# Reshaping a Nanobody Interface on a NUDIX Hydrolase

The target is a NUDIX hydrolase from Actinomycetes, possibly one domain of a longer protein. Enzymes of this family typically cleave nucleoside diphosphates linked to another group.

Target sequence: MRWRVNSKRTLYQDQWVHLRTADVELPDGRHLDHRLIETGPGVGAVVVVDHKVLLLWRHRFITDTWGWEIPLGGIEPGESAEAAARREVEEETGWRPTGALTPLTYTQPSPGLITSEHHIFRAEQAELIGEPRDYFESERIEWIPLTDVRRLIDTGDITAATTLTVLLYLA

The binder is a nanobody of 115 residues, and both chains are numbered sequentially from their first residue.

Starting binder sequence: QVQLQESGGGLVQPGGSLRLSCAASGSNPRFLWEGWYRQPPGKQREWVATIYPRGTIFYADSVKGRFAISRDNAKNTVYLQMNDLKPEDTAVYYCNAKAGLTESWGQGTQVTVSS

Predicted complex (target, then binder):
């Protein structure tokens, strides 16, 4: 059943986060004071060349975990989604996608709390242009054979939800 | 199975406008995204535009500002409004959609822009 949203109010907002609460009326007449976080869209790209996927090995301080991830980030003012996806790959890995980008998949990472959406493109060509912009965001950048992806999932080395989803489409 | 059928193609003069339609039929699942591609004569198929479940829309840079994608949920139909058409927009236009693991394609509709 669709729940009725009677109102929303802001609990906290700054340049990074917009935390709100909603008065939600359930079909049985009960009301919830339900928290939610407003965010903009995320874009990223899975880069696959010669049966290998470009991944970065990084630590996430919030969960205190290591994992392989695809490049993913926000869209800057005035920037197209295609340009944003190319820029995020280049900035995070030092590789520049050089061919066409095409939509691959879409996820809602945490729809019970966050309005976030992830829009993932596929790229099939890239060239190395330098170092990642911020050397401290990842420990390693590697081309991983697609035949190894299932094993990395099974051993718990890929747990970020959007990365996991994307790589299952490729495996 | 979902089936996609394009319509609205044709011959138009440069600077003109055309609206393509893509009707979905069959099982009609909830789509992860719906969009348009085109294949110009002698070239590879290229992405044009995509619309997502919450209404986010992305365009290829070559058509941004001239084309507009929209969706009519009641009719299970996606539209591509093409304005200020140029000879380089001549192509077979395909709609496509992603539902779970399955990507479906229409048969294509010809758009010809000639003086």

The site is built largely on target strands, where V43, T102 to Y106, E117, H119 and F121 lie. Helix residues A81, E82, L168 and Y169 border it, along with loop residues such as I75, S80 and T115. It is mostly greasy and aromatic, with acidic spots at E117 and E82. Both the structures and the outcomes below were computed, not measured: each design's complex was predicted, then judged at its interface.

## 1. N28T and Y52F

The first design combined N to T at position 28 with Y to F at position 52. Binder N28, in CDR1, had no steady target contact; binder Y52, in CDR2, packed against target Y106 and H119.

The call for the pair was worse, as a prediction of binding. The model did not settle on a trustworthy placement, so no new contacts can be read. The old contacts offer no clear reason either, since Y52 had made no recorded hydrogen bond for phenylalanine to lose. The starting design remained the running best.

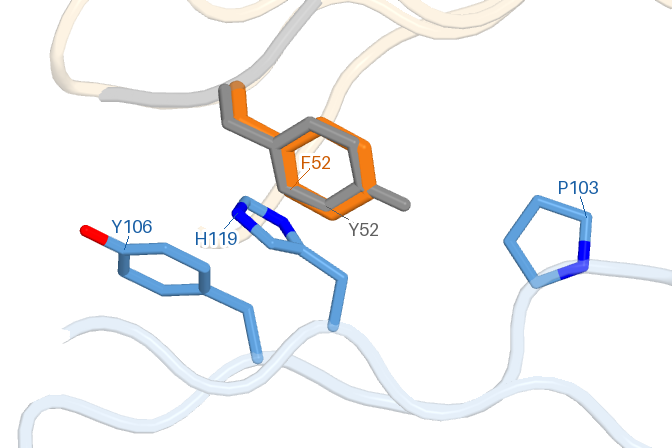
Close-up of Y to F at position 52, with the old side chain gray, the new one orange and target residues P103, Y106 and H119 blue. Dashes in these pictures mark polar contacts in a single prediction; the text follows the consensus of the predictions, so the two can differ.

## 2. N28T, Y52F and P53I

The next design repeated those two swaps and added P to I at position 53. Binder P53, also in CDR2, rested on target Y106.

The trio was flagged for a possible affinity loss, and a large one. Its pose was again too uncertain to interpret, and the lost contacts do not explain the result. The running best was unchanged.

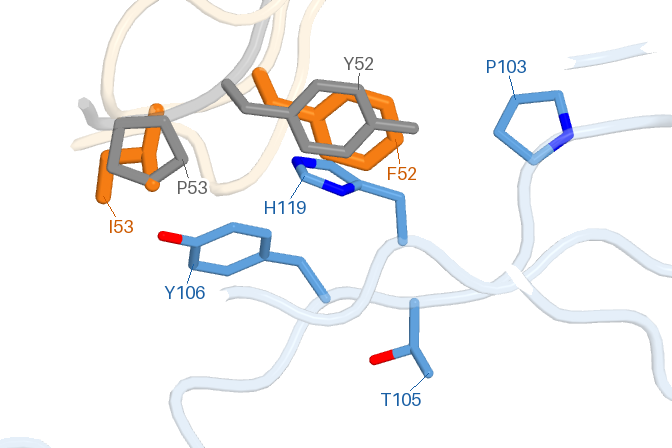
Close-up of Y to F at position 52 and P to I at position 53, with target residues P103, T105, Y106 and H119.

## 3. F58G, K98M and G100N

Three swaps came together here: F to G at position 58, K to M at 98 and G to N at 100. Binder F58, in CDR2, sat among target V43, I75, A81 and H119. In CDR3, K98 packed on target Y169, and the backbone of G100 hydrogen-bonded to that same tyrosine.

Here the call was that binding is down, by a wide predicted margin. No reliable pose emerged. Glycine has no side chain to replace the phenylalanine ring, which may have contributed, but the swaps cannot be separated. The starting design stood.

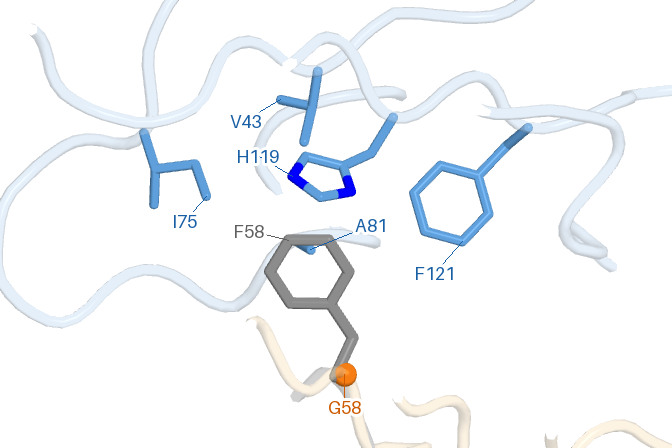
Close-up of F to G at position 58, with the design laid onto the earlier pose and target residues V43, I75, A81, H119 and F121 drawn.

## 4. W33F and K98L

This design paired W to F at position 33 with K to L at position 98. Binder W33, in CDR1, packed on target P103 and T105, and its side chain hydrogen-bonded to the backbone of L104. K98 packed on target Y169.

For this pair, the model expected binding to rise, and by a lot. F33 now packed on target P103, L104 and T105, while L98 reached both T105 and Y169. Replacing a charged lysine with a greasy side chain probably suited these surroundings, though the gain belongs to the pair. Both swaps were carried forward in the new running best.

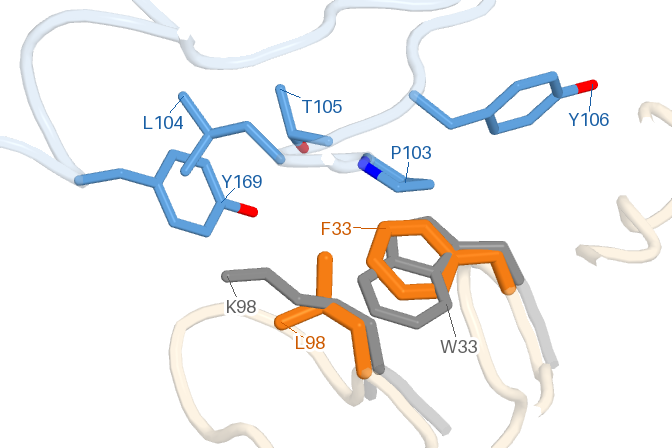
Close-up of W to F at position 33 and K to L at position 98, with target residues P103, L104, T105, Y106 and Y169.

## 5. P53A and F58G

P to A at position 53 was joined by F to G at position 58. In the running best, P53 packed on target Y106 and F58 filled the space among V43, I75, A81 and H119.

It seems that this variant binds the target far less strongly than the running best, according to the prediction. A53 made only marginal contact with target Y106 and E117, and G58 had no steady contact. The pose shifted, costing Y37 its packing on target T102, W47 its packing on F121, and R54 its salt bridge with E117. Lost side-chain bulk is a likely cause. The running best was kept.

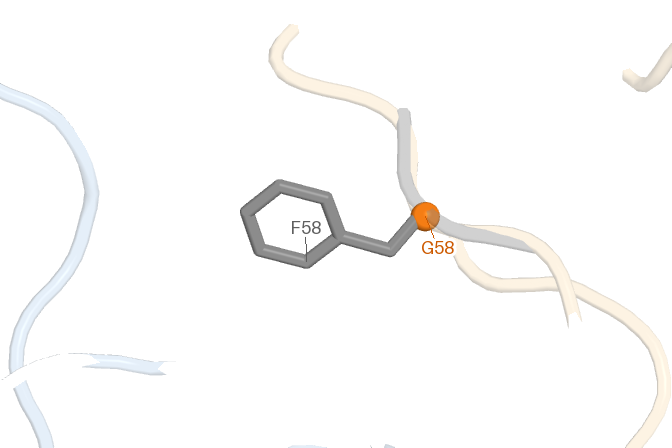
Close-up of F to G at position 58, with the old binder laid onto the new pose and no target residue close enough to be drawn.

## 6. Y52R, L98V and G100Y

The swaps were Y to R at position 52, L to V at 98 and G to Y at 100. Y52 packed on target Y106 and H119, L98 on T105 and Y169, and the backbone of G100 hydrogen-bonded to Y169.

The predicted call was much worse. The model gave no dependable view of the new contacts. Arginine brings charge where an aromatic ring had been, which may have hurt, but the other swaps are equally open to suspicion. The running best held its place.

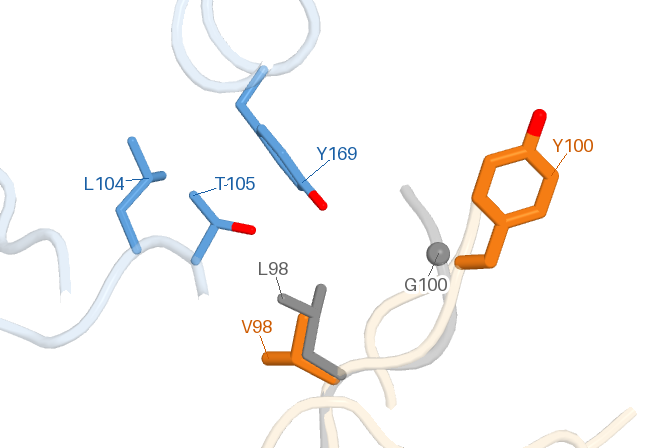
Close-up of G to Y at position 100 and L to V at position 98, with the design laid onto the earlier pose and target residues L104, T105 and Y169 drawn.

## 7. R54L, F58D and L101K

This design carried R to L at position 54, F to D at 58 and L to K at 101. The side chain of R54, in CDR2, hydrogen-bonded to the backbone of target T115 and formed a salt bridge with E117. F58 packed on V43, I75, A81 and H119, and L101, in CDR3, on Y169.

The trio drew a flag for possible affinity loss. L54 still touched target T115 and E117 but could not keep the salt bridge. D58 hydrogen-bonded to the backbone of target G78, and K101 packed on L104 and Y169, all in a different pose. Placing a charge where a greasy ring had been is a plausible cost. Nothing was carried forward.

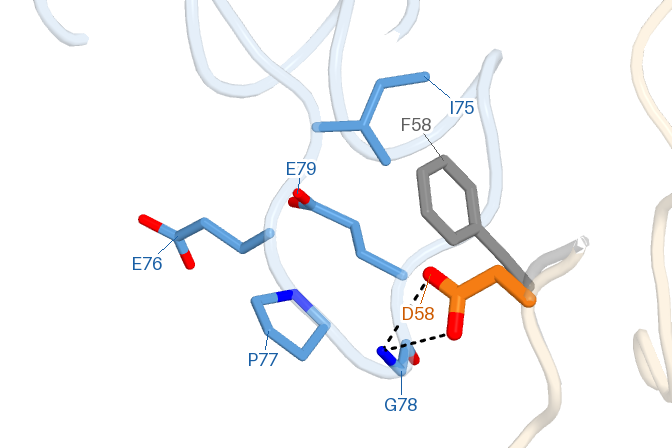
Close-up of F to D at position 58, with the old binder laid onto the new pose and target residues I75, E76, P77, G78 and E79 drawn.

## 8. R54H, T56V and L98K

R to H at position 54, T to V at 56 and L to K at 98 were tried together. R54 held target E117 and the backbone of T115, T56 packed on H119, and L98 touched T105 and Y169.

The call on predicted binding was sharply down. The new contacts could not be resolved with confidence. Histidine carries positive charge less reliably than arginine, so a weaker pairing with E117 may be part of the story. The running best did not change.

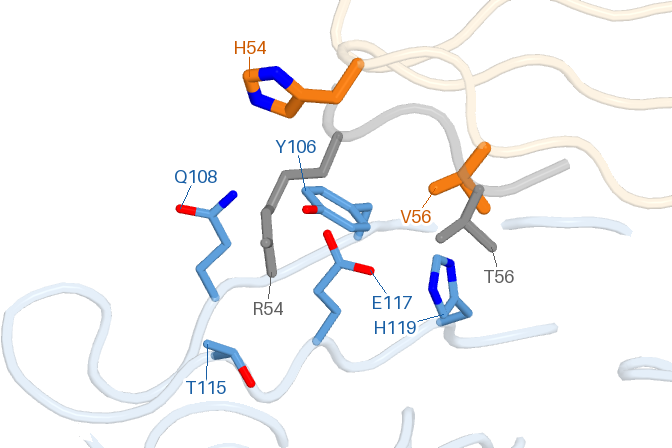
Close-up of R to H at position 54 and T to V at position 56, with target residues Y106, Q108, T115, E117 and H119.

## 9. F58Y and L101I

Here F to Y at position 58 met L to I at position 101. F58 packed on target V43, I75, A81 and H119, and L101 on Y169.

For this design, the model expected binding to fall steeply. Yet Y58 kept its packing on target I75, A81 and H119 and gained a hydrogen bond to H119, losing only V43, while I101 still packed on Y169. These contacts do not account for so large a drop. The running best was retained.

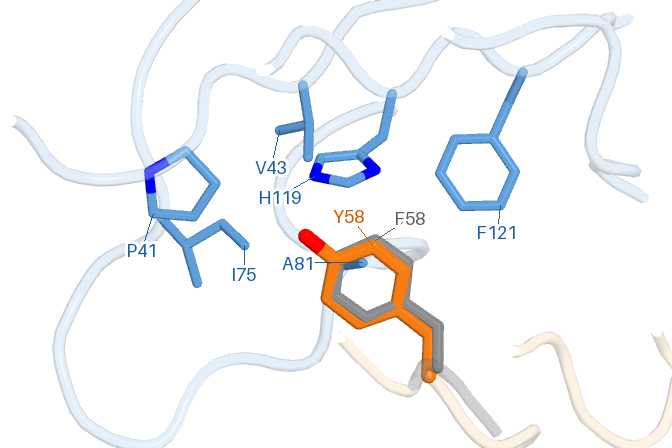
Close-up of F to Y at position 58, with target residues P41, V43, I75, A81, H119 and F121.

## 10. Y52L and G100S

The pair was Y to L at position 52 and G to S at position 100. Y52 packed on target Y106 and H119; the backbone of G100 hydrogen-bonded to Y169.

It seems that this variant binds much less strongly than the running best, at least in the model. Its placement was unclear. Leucine is greasy but not aromatic, and losing the ring beside Y106 and H119 may have mattered. Neither swap was kept.

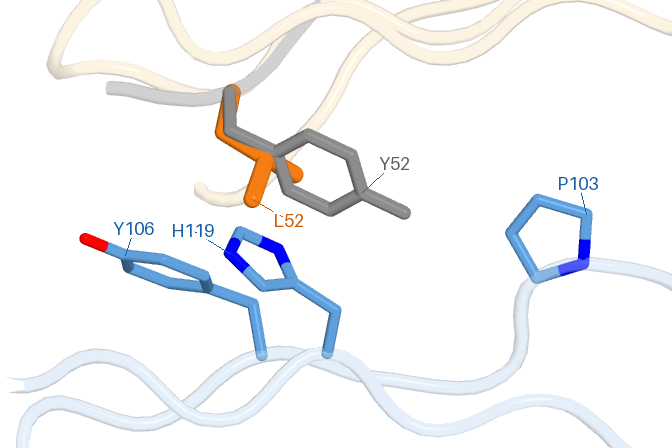
Close-up of Y to L at position 52, with the design laid onto the earlier pose and target residues P103, Y106 and H119 drawn.

## 11. L32K, Y52F and G100Q

L to K at position 32 joined Y to F at 52 and G to Q at 100. Binder L32, in CDR1, packed on target Y106, as did Y52, which also met H119. The backbone of G100 hydrogen-bonded to Y169.

The call was far worse in predicted binding. No pose was firm enough to show what replaced the old contacts. Lysine puts a charge where a greasy residue had met an aromatic one, a possible penalty. The running best stayed as it was.

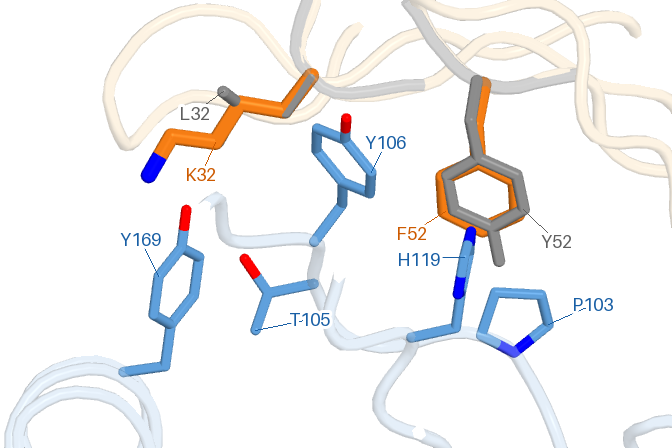
Close-up of Y to F at position 52 and L to K at position 32, with target residues P103, T105, Y106, H119 and Y169.

## 12. F33N, Y52N and R54L

Two asparagines, F to N at position 33 and Y to N at 52, came with R to L at 54. F33 packed on target P103, L104 and T105, Y52 on Y106 and H119, and R54 paired with E117.

This design was flagged for a large possible affinity loss. The predicted pose was not reliable. Together the swaps removed two aromatic rings and a positive charge, a likely source of trouble, though their shares are unknown. The running best survived intact.

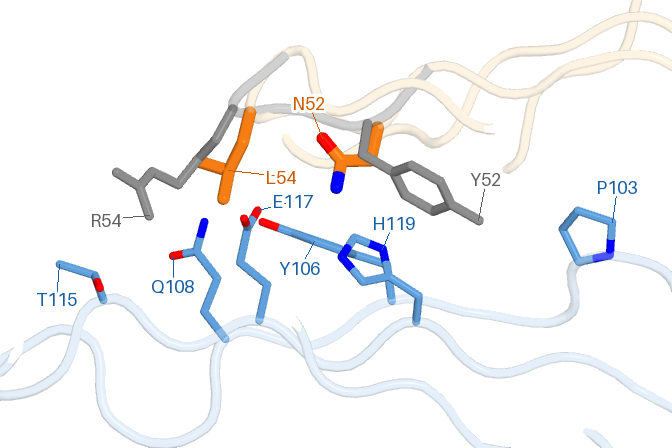
Close-up of R to L at position 54 and Y to N at position 52, with the design laid onto the earlier pose and target residues P103, Y106, Q108, T115, E117 and H119 drawn.

## 13. Y52N, G100L and L101V

Y to N at position 52 returned, now with G to L at 100 and L to V at 101. Y52 packed on target Y106 and H119, while the G100 backbone and the L101 side chain both engaged Y169.

Predicted binding was called well down. The model left the new arrangement unsettled. Asparagine is small and polar, a poor substitute for an aromatic ring, but the CDR3 swaps may also have contributed. The design was set aside.

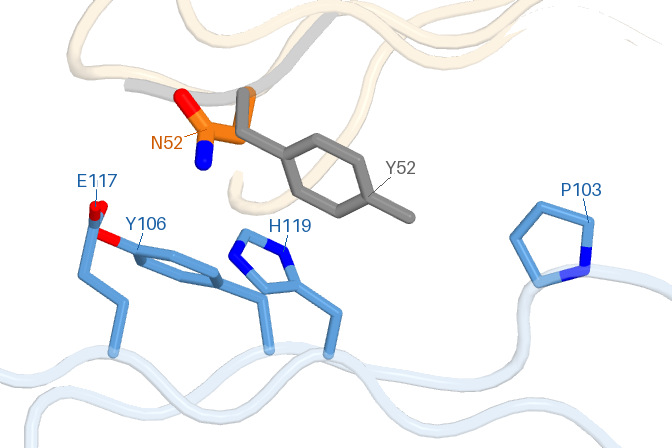
Close-up of Y to N at position 52, with the design laid onto the earlier pose and target residues P103, Y106, E117 and H119 drawn.

## 14. T50S and L101Y

T to S at position 50 was combined with L to Y at position 101. Binder T50, in CDR2, packed on target P103, and L101 on Y169.

For this pair, the model expected binding to fall a long way. S50 only grazed target P103. Y101 kept its packing on Y169 and its side chain hydrogen-bonded to the backbone of Y106, but elsewhere F33 lost T105, R54 lost its salt bridge with E117, and L98 lost Y169. The bulkier tyrosine may have disturbed its neighbors. The running best continued.

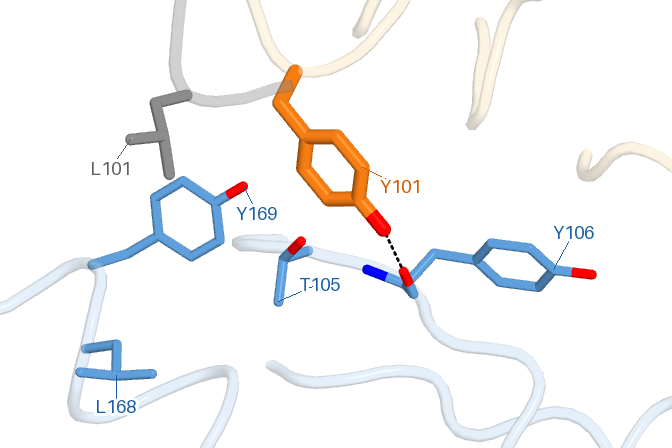
Close-up of L to Y at position 101, with target residues T105, Y106, L168 and Y169.

## 15. L32Q, Y52H and P53F

Three swaps fell around one target residue: L to Q at position 32, Y to H at 52 and P to F at 53. All three old side chains packed on target Y106, and Y52 also met H119.

It seems, from the prediction, that this variant binds far less strongly than the running best. No convincing pose was available. Glutamine and histidine are more polar than the residues they replaced, which may suit Y106 poorly. The running best was unaffected.

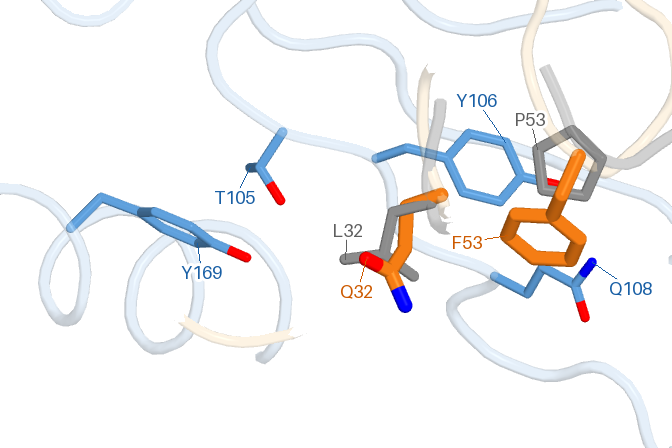
Close-up of L to Q at position 32 and P to F at position 53, with the design laid onto the earlier pose and target residues T105, Y106, Q108 and Y169 drawn.

## 16. Y52F, R54F and F58L

The swaps were Y to F at position 52, R to F at 54 and F to L at 58. Y52 packed on target Y106 and H119, R54 bonded to E117 and the backbone of T115, and F58 sat among V43, I75, A81 and H119.

The predicted call was much worse. The new contacts remained uncertain. Phenylalanine cannot form a salt bridge with E117, so the lost charge at position 54 is one reasonable suspect. No swap was adopted.

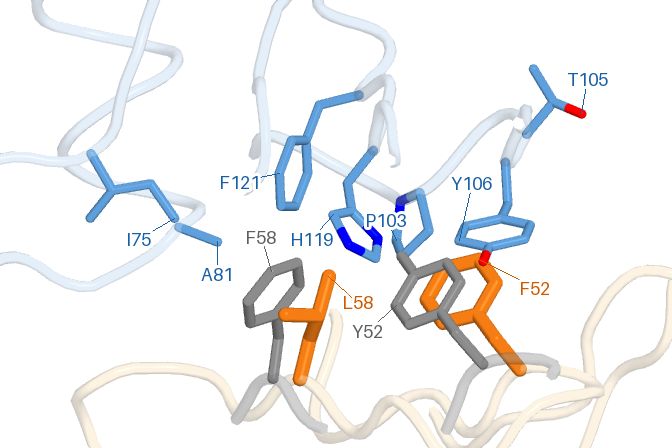
Close-up of F to L at position 58 and Y to F at position 52, with target residues I75, A81, P103, T105, Y106, H119 and F121.

## 17. T50I, P53I and F58N

T to I at position 50, P to I at 53 and F to N at 58 formed the next design. The old residues packed on target P103, on Y106, and among V43, I75, A81 and H119, respectively.

The trio was flagged for possible affinity loss. I50 and I53 kept their predecessors' contacts. N58 kept A81 and hydrogen-bonded to H119, but lost V43 and I75. Binder W47 gained contacts with target E82 and the backbone of target L101, while Y37 lost T102. Asparagine's polarity and smaller size probably fit the greasy pocket poorly. The running best stood.

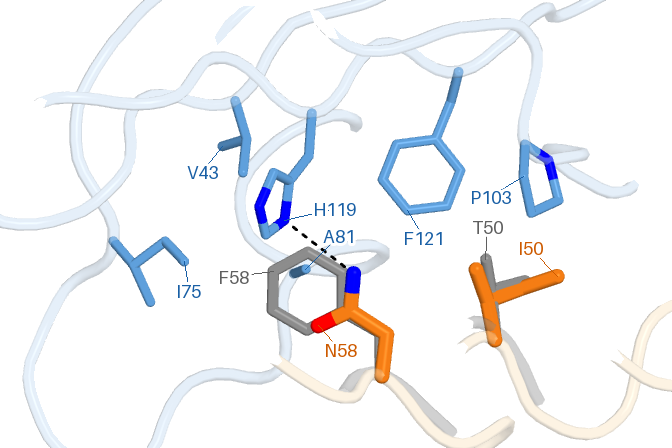
Close-up of F to N at position 58 and T to I at position 50, with target residues V43, I75, A81, P103, H119 and F121.

## 18. E34Q, Y52F and P53I

This design combined E to Q at position 34 with Y to F at 52 and P to I at 53. Binder E34, in CDR1, had no steady target contact; Y52 packed on target Y106 and H119, and P53 on Y106.

Here the call was that binding is up, a plain predicted gain. F52 and I53 preserved the old packing, Q34 still touched nothing steadily, and F58 added target F121. R54 lost its hydrogen bond to the backbone of T115 but kept its salt bridge with E117. The greasier CDR2 surface may have helped, though the three swaps were not separated. All three were carried forward.

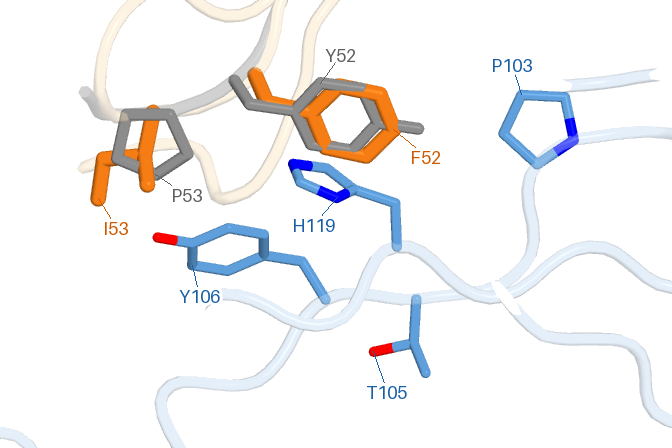
Close-up of Y to F at position 52 and P to I at position 53, with target residues P103, T105, Y106 and H119.

## The best design

That last design was the overall best, predicted to bind far better than the start, with moderate confidence in its interface. It differs from the start by W33F, E34Q, Y52F, P53I and K98L.

Final binder sequence: QVQLQESGGGLVQPGGSLRLSCAASGSNPRFLFQGWYRQPPGKQREWVATIFIRGTIFYADSVKGRFAISRDNAKNTVYLQMNDLKPEDTAVYYCNALAGLTESWGQGTQVTVSS

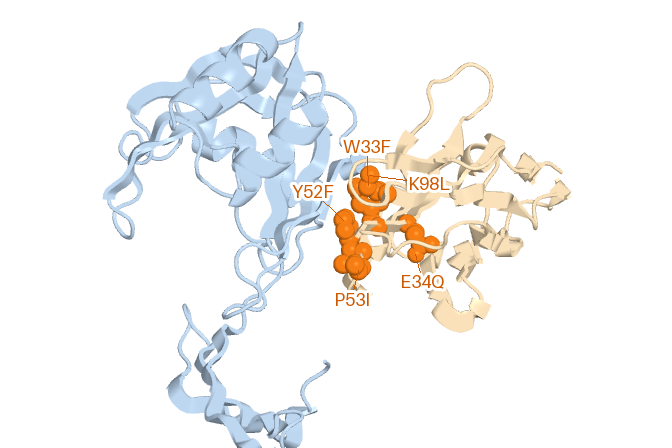
The whole final complex, with the target pale blue, the binder pale orange and the side chains that differ from the start shown as orange spheres.

## What this target wants from a binder

The predictions favor a greasy, partly aromatic surface anchored by one well-placed positive charge. At position 58, they favor phenylalanine in the pocket around target V43, I75, A81 and H119: designs with glycine, aspartate, tyrosine, leucine or asparagine there all fared worse, though always alongside other swaps. At position 54, arginine is favored opposite target E117, since every design that replaced it lost ground.

Position 52 wants an aromatic ring against target Y106 and H119. Phenylalanine failed in several combinations before succeeding in one, so its value depends on context. The same caution covers isoleucine at 53. Phenylalanine at 33 and leucine at 98 arrived together in a large gain, and suit the stretch from target P103 to T105 and the nearby Y169. Leucine at 32, against Y106, and leucine at 101, against Y169, are also best left alone.

At position 100, glycine is favored: every larger residue tried there came in a losing design, though never alone. The main things to avoid are charged or strongly polar side chains in the greasy contacts, loss of bulk at position 58, and loss of the positive charge facing E117. Preserved contacts alone are no guarantee, as the tyrosine at position 58 showed.